The target is an HMA (heavy-metal-associated) domain-containing protein from Methylocystaceae, possibly just one domain of it. The site spans exposed beta strands, a neighboring helix and nearby loops.

Target sequence: MIVLDVSGMTCDGCSKSVQSALSARDPDAVVVVNRVARRVSADTTLTAEEAIAAIEAAGYDAQLAVTG

Starting nanobody sequence: QVQLVESGGGLVQAGGSLRLSCAASGFTLSDYETAWFRRAPGKEREFVAAIFARLGRTYYADSVKGRFTISRDHAKNTVSLQMNSLRPEDTAVYYCAAQKADPGDYIDIQGLDYWGQGTRVTVSA

The predicted pose of the binder on its target:
């Protein structure tokens, strides 16, 4: 499971755009989006770097979430 | 009209088990992504588990992974949450919520269309 901080998700369709970017690389990805917390969680075979790259290619800023 | 009704809450000792149920009326759960949330006293609502409509894939918060199991029963049009190895920290009102399914296995927390009224779970030490 990967947890990312994702900014720029300001529209109603932004969560679907993030999901579509991830599923293009891993069709079996399961994605949970919290637009208010700017958080995306994914159960995926992608590495964190691959997931970030996919989300950034879709037009959003992404980075690995800081765990406390 | 779509309604979700939770049941199965109660008082249980730490280490015990409970099974929550979420019954849907006015729609077929197989067309919806379904999730459980909980709210502990004085805290914000937090995600617990989800089951996705198309393939029945499941997703769990790290705090409950390995202890809770989400499942669905198409014949009864219900989604259930089996909670094992309960801890006092699991004490909360548990809510069932649903989002109309889109292509893909995803949930937008701000996009959940329907919420139940909640069922209280109390885990005593």
């Amino acid at each position: 499971m990967i947890v990312l901080d994702v900014s720029g998700m300001t529209c109603d369709g932004c969560s679907k755009s993030v999901q579509s970017a991830l599923s293009a690389r891993d069709p079996d990805a399961v994605v949970v989006v919290n637009r208010v917390a700017r958080r995306v969680s994914a159960d995926t075979t992608l590495t964190a770097e691959e997931a970030i790259a996919a989300i950034e290619a879709a037009g959003y800023d992404a980075q690995l979430a800081v765990t406390g | 009209q779509v309604q979700l009704v939770e049941s199965g809450g109660g008082l249980v000792q730490a280490g015990g088990s409970l099974r929550l149920s979420c019954a849907a009326s006015g729609f077929t759960l197989s067309d919806y992504e379904t999730a459980w949330f909980r709210r502990a006293p004085g805290k914000e609502r937090e995600f617990v588990a989800a089951i996705f409509a198309r393939l029945g894939r499941t997703y769990y918060a790290d705090s409950v992974k390995g202890r809770f199991t989400i499942s669905r029963d198409h014949a009864k049009n219900t989604v259930s949450l089996q909670m094992n190895s309960l801890r006092p920290e699991d004490t909360a009102v548990y809510y069932c919520a649903a989002q109309k399914a889109d292509p893909g296995d995803y949930i937008d927390i701000q996009g959940l269309d329907y919420w139940g009224q909640g069922t209280r779970v109390t885990v005593s030490a």

Each chain is numbered sequentially, with no antibody numbering scheme. Every structure and binding outcome here is a computed prediction, with no experimental measurement behind it.

In the starting design, the binder's CDR3 loop lies along a target strand, where binder D105, I107 and I109 form backbone hydrogen bonds with target V31 and V33. From CDR2, binder F52, R57 and Y59 gather around target V30. All mutations are in the binder.

## I107W

Is I107W a neutral change as far as binding goes? No, it is predicted to be highly detrimental. Binder I107 pairs its backbone with target V31 and V33, but the mutant cannot be placed reliably on the target. Tryptophan may be too bulky for the middle of this pairing.

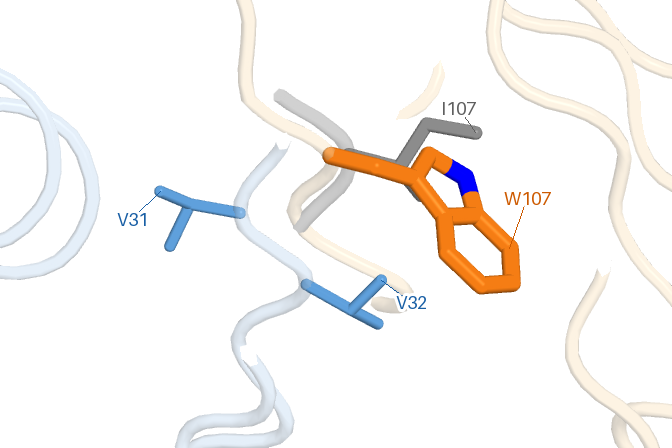
I107W beside target V31 and V32, with the old side chain in gray, the new one in orange and target residues in blue. Only one of the repeated predictions is pictured each time, with dashes for its possible hydrogen bonds; the text counts only contacts that most of the models share.

## D105I and D108W

What's the verdict on D105I with D108W? Unfavorable: predicted binding is much weaker. Binder D105 rests against target V30, while binder D108 hydrogen-bonds to target S15 and forms a salt bridge with R35. With both aspartates made hydrophobic, no dependable complex emerges, and neither mutation can be singled out.

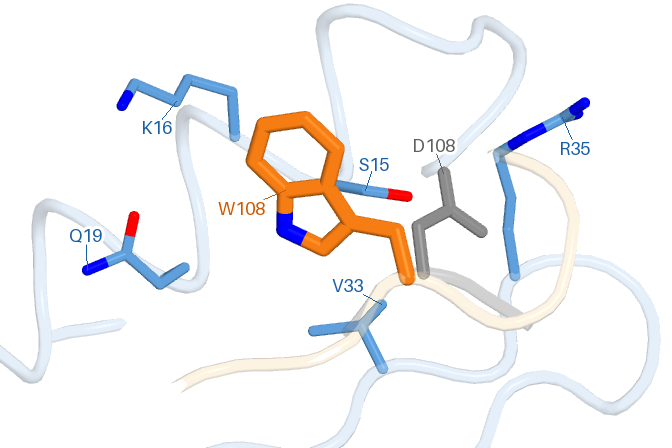
D108W with target S15, K16, Q19, V33 and R35.

## F52L and Q110E

True or false: F52L with Q110E changes binding very little? False; modelled binding deteriorates sharply. Binder F52 touches target V30, and binder Q110 hydrogen-bonds to target N34 and the backbone of R35. The mutant's placement is uncertain, but losing an aromatic ring or glutamine's hydrogen-bond donor could each be costly.

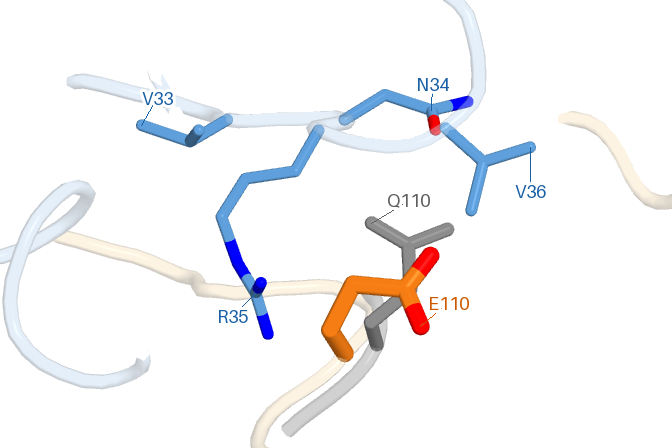
Q110E with target V33, N34, R35 and V36.

## F52Y and G111S

Is F52Y with G111S neutral? No, it is expected to weaken binding. One mutation adds a hydroxyl to the ring touching target V30, and the other adds a side chain where glycine only grazes target R35. No trustworthy bound structure shows which matters.

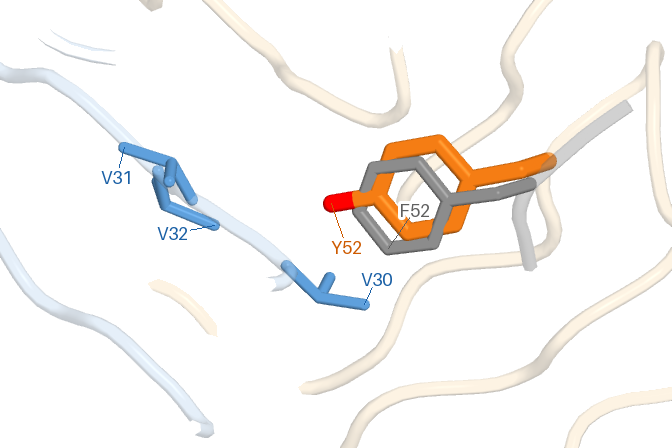
F52Y near target V30, V31 and V32.

## Q110K

What's the verdict on Q110K alone? Unfavorable: computed binding is far weaker. Glutamine hydrogen-bonds to target N34 and R35 and lies against R35 and V36, whereas the lysine mutant finds no convincing fit. A longer, positive side chain probably suits this spot beside an arginine poorly, although repulsion would not explain the earlier loss with glutamate.

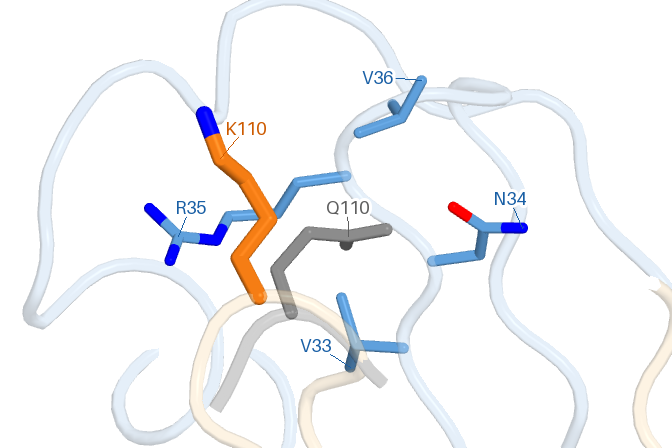
Q110K with target V33, N34, R35 and V36.

## Y59W and D108Y

True or false: Y59W with D108Y makes little difference? True; predicted binding is about the same, so the starting design stays. Binder W59 keeps target M1 and V32 but trades V30 and D43 for S41. Binder Y108 gives up the salt bridge, hydrogen-bonds to target D12 and R35, and reaches V33, while binder Y106 takes over hydrogen bonding to target S15. Gains and losses may cancel.

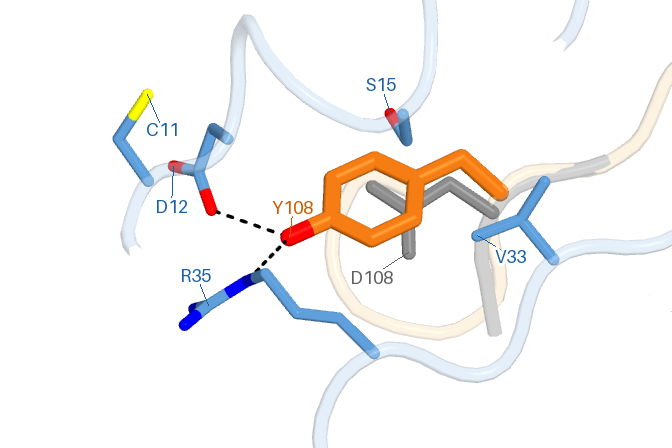
D108Y among target C11, D12, S15, V33 and R35.

## F52I and D108V

Is F52I with D108V a neutral pair? No, the prediction is much weaker binding. Isoleucine removes the ring beside target V30, and valine cannot reproduce aspartate's polar bonds to target S15 and R35. Either loss might matter, but the mutant's contacts are too uncertain to tell.

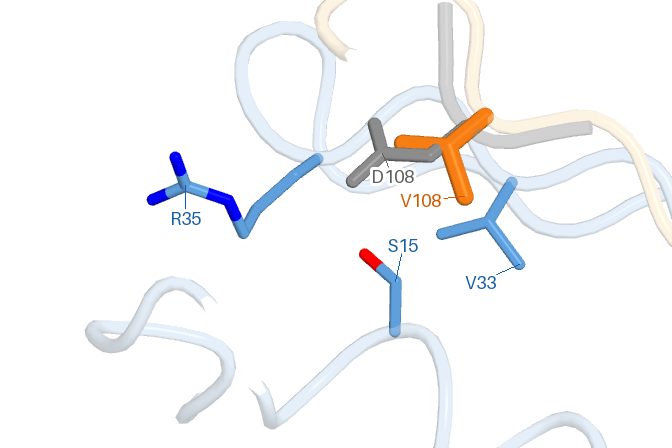
D108V beside target S15, V33 and R35.

## D105Y and Q110E

What's the binding verdict on D105Y with Q110E? Unfavorable: it is modelled to bind more weakly. A ring replaces the acid beside target V30, and an acid replaces the amide bonded to target N34 and R35. No reliable arrangement results. Q110E is now common to two weaker mutants, which casts suspicion on it without isolating it.

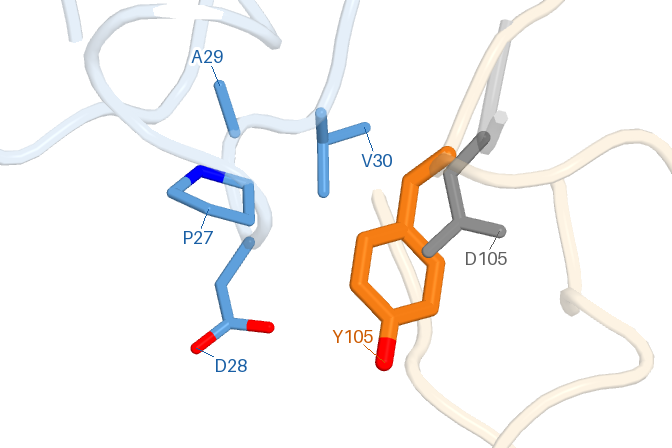
D105Y near target P27, D28, A29 and V30.

## D105Y and Y106F

True or false: D105Y with Y106F leaves binding nearly unchanged? False; predicted binding improves, making this the best design so far. Binder Y105 keeps its contacts with target V30 and V31 and extends to D28 and A29. Binder F106 stays on the target helix at S15, K16 and Q19, exchanging V31 for V33.

Elsewhere, binder R57 gains a salt bridge to target D43 and binder I107 meets target V32, while binder D108 loses its bridge to target R35. Broader packing plausibly helps, though the two mutations share the credit.

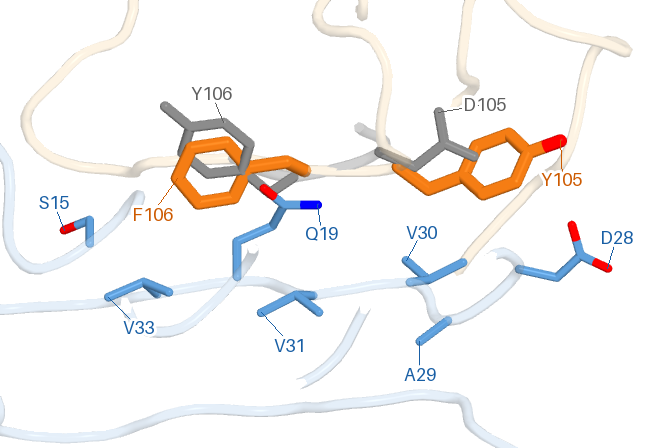
D105Y and Y106F with target S15, Q19, D28, A29, V30, V31 and V33.

## Y105L

Is Y105L neutral in this new background? No, it is predicted to be detrimental. Leucine touches the same target residues, D28, A29 and V30, and keeps the backbone bond to V31, so the contacts do not explain the loss. Perhaps a flat ring covers this surface better.

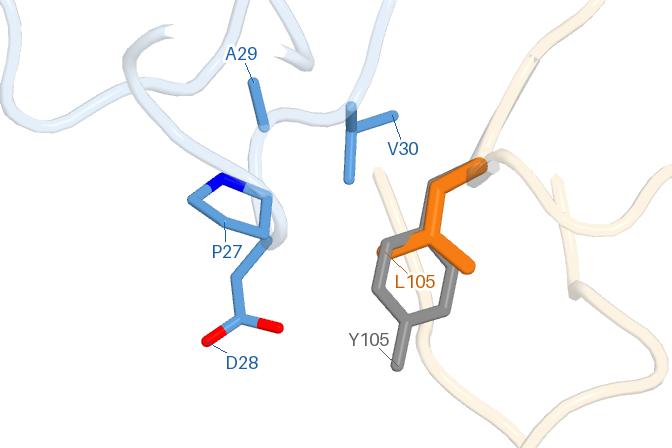
Y105L beside target P27, D28, A29 and V30.

## Y105L and I107L

What's the verdict when Y105L comes with I107L? Unfavorable: modelled binding is weaker than for the best design so far. Binder L107 preserves the strand pairing and the contact with target V32, but binder L105 no longer reaches target D28 and A29. Since Y105L hurts alone, it may account for this loss too.

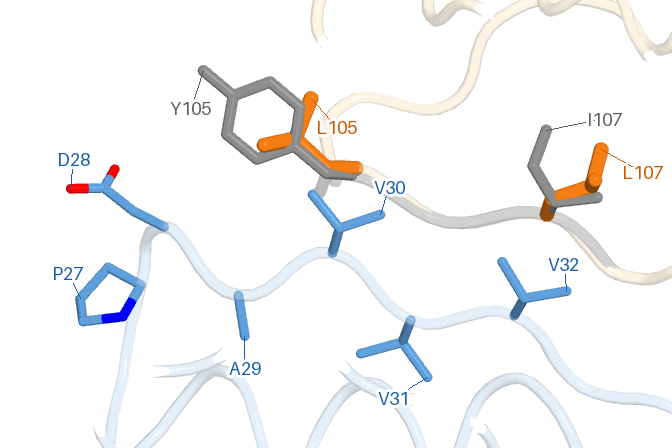
Y105L and I107L along target P27 through V32.

## I109W

True or false: I109W changes binding very little? False; computed binding improves, and the mutation is carried forward. Tryptophan keeps the backbone bond to target V33 and still lies against V33 and N34. It loses target V32, and binder D108 stops packing against target S15, so the contacts offer no clear reason for the gain. The broad ring may fit this end of the strand better.

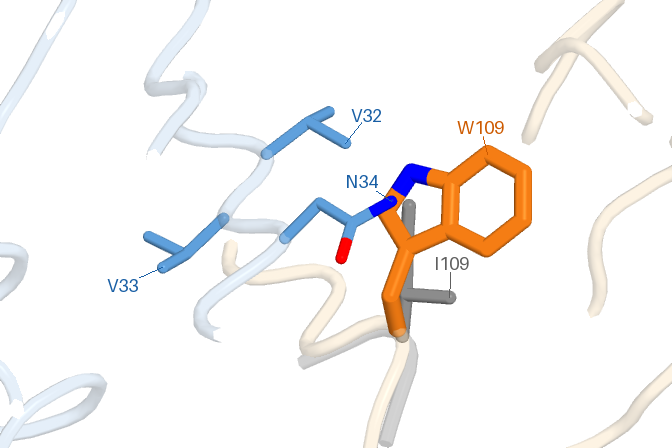
I109W with target V32, V33 and N34.

## Y59M and F106L

Is Y59M with F106L neutral? No, it is predicted to be beneficial, and both join the best design so far. Binder M59 retains target M1, V30, V32 and D43 and adds S41 and A42. Binder L106 holds the helix while touching both target V31 and V33, and binder D108 packs against target S15 again. Flexible hydrophobic side chains may settle more closely here than rings, though their separate effects are unknown.

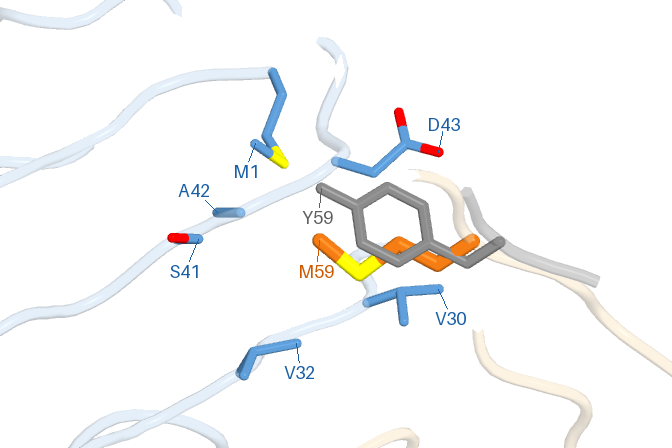
Y59M among target M1, V30, V32, S41, A42 and D43.

## G104S and L106I

What's the verdict on G104S with L106I? Unfavorable: expected binding is far weaker. Binder S104 leans on target Q19, which glycine only brushes, but binder I106 loses target K16 and V31. Binder Y105 also leaves target D28 and A29, and binder D62 leaves target M1. Losing glycine's flexibility or branching close to the backbone could shift the loop.

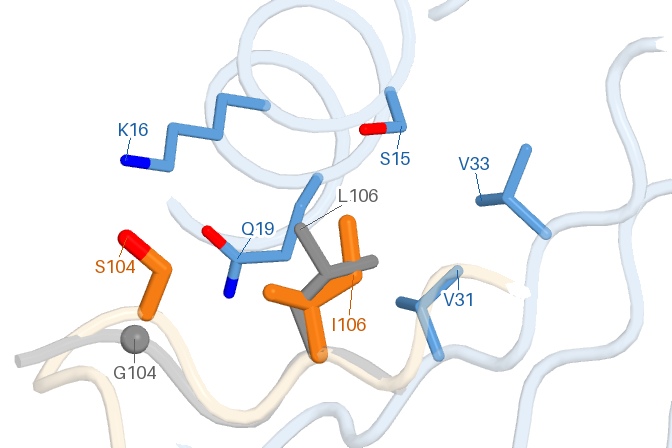
G104S and L106I with target S15, K16, Q19, V31 and V33.

## Y105N and D108A

True or false: Y105N with D108A hardly affects binding? False; predicted binding deteriorates greatly. Binder N105 keeps target V30 and V31 but loses D28 and A29. Binder A108 loses the hydrogen bond to target S15 and scarcely reaches the surface. Both smaller side chains give up contact, so both may contribute.

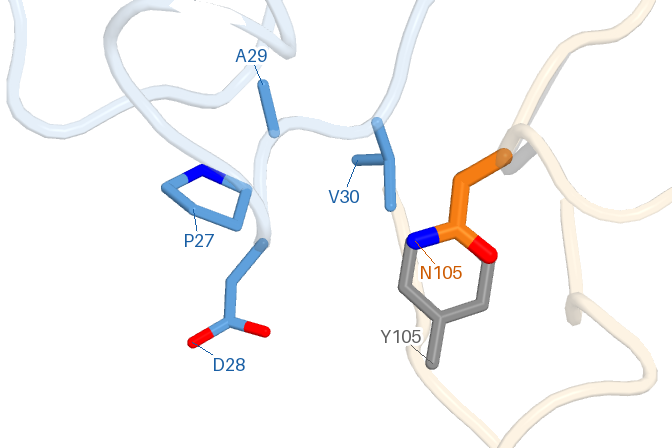
Y105N near target P27, D28, A29 and V30.

## R57Q

Is R57Q a neutral change? No, it is modelled as detrimental. Arginine hydrogen-bonds to the backbone of target D28, lies against D28 and V30, and forms a salt bridge with D43. Glutamine makes no lasting target contact, probably because it lacks the reach and positive charge that suit this acidic patch.

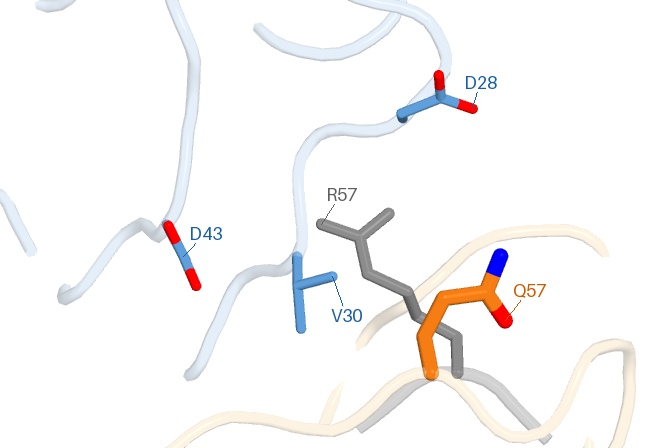
R57Q with target D28, V30 and D43.

## G104K and L106M

What's the verdict on G104K with L106M? Unfavorable: computed binding is much weaker. Binder K104 only skims target Q19, and binder M106 loses target V33. Again binder Y105 leaves target D28 and A29, and binder D62 leaves target M1. Both mutants that replace G104 show these losses, suggesting that glycine helps shape the loop, although both also alter position 106.

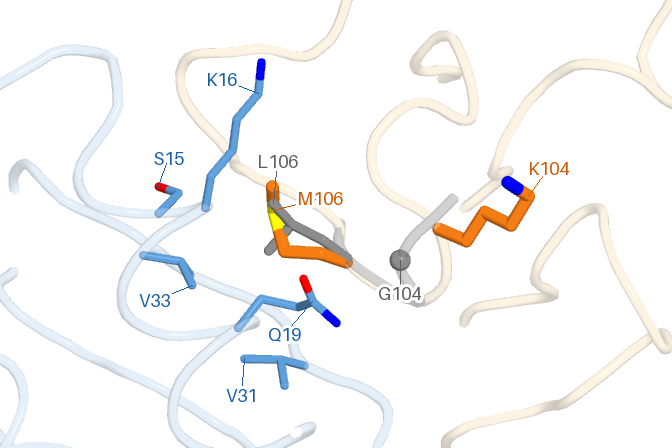
G104K and L106M with target S15, K16, Q19, V31 and V33.

## The resulting design

The best design overall carries Y59M, D105Y, Y106L and I109W, and is predicted to bind far better than the starting nanobody.

Final sequence: QVQLVESGGGLVQAGGSLRLSCAASGFTLSDYETAWFRRAPGKEREFVAAIFARLGRTMYADSVKGRFTISRDHAKNTVSLQMNSLRPEDTAVYYCAAQKADPGYLIDWQGLDYWGQGTRVTVSA

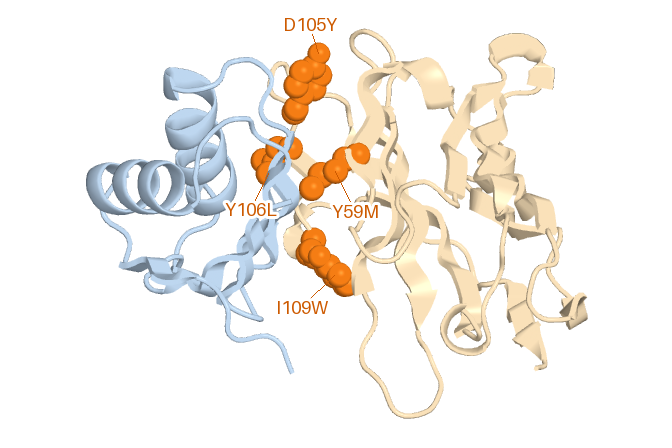
The whole final complex, with the target in pale blue, the binder in pale orange and the side chains of Y59M, D105Y, Y106L and I109W as orange spheres.

What does this target want from a binder? The predictions favor a CDR3 whose backbone at positions 105, 107 and 109 pairs with target V31 and V33. Along it, they favor aromatic side chains at the ends, binder Y105 and W109, and a moderately sized aliphatic one, I107, between them. Flexible hydrophobic residues do well together on either side, with binder L106 against the helix and M59 across the strands, while binder F52 and framework F47 cover target V30 and V32 respectively.

The favored polar anchors are the long, positive binder R57 near target D28 and D43, and the neutral amide of binder Q110 at target N34 and R35. Binder D108 hydrogen-bonds to target S15, but its salt bridge to target R35 seems dispensable, since it is absent from the best design and returns in both much weaker G104 mutants.

The predictions argue against tryptophan at binder position 107, lysine at 110, glutamine at 57 and leucine in place of Y105. Less firmly, because the evidence comes from paired mutations, they also discourage glutamate at 110, small nonpolar residues at 108, and replacing F52 or G104.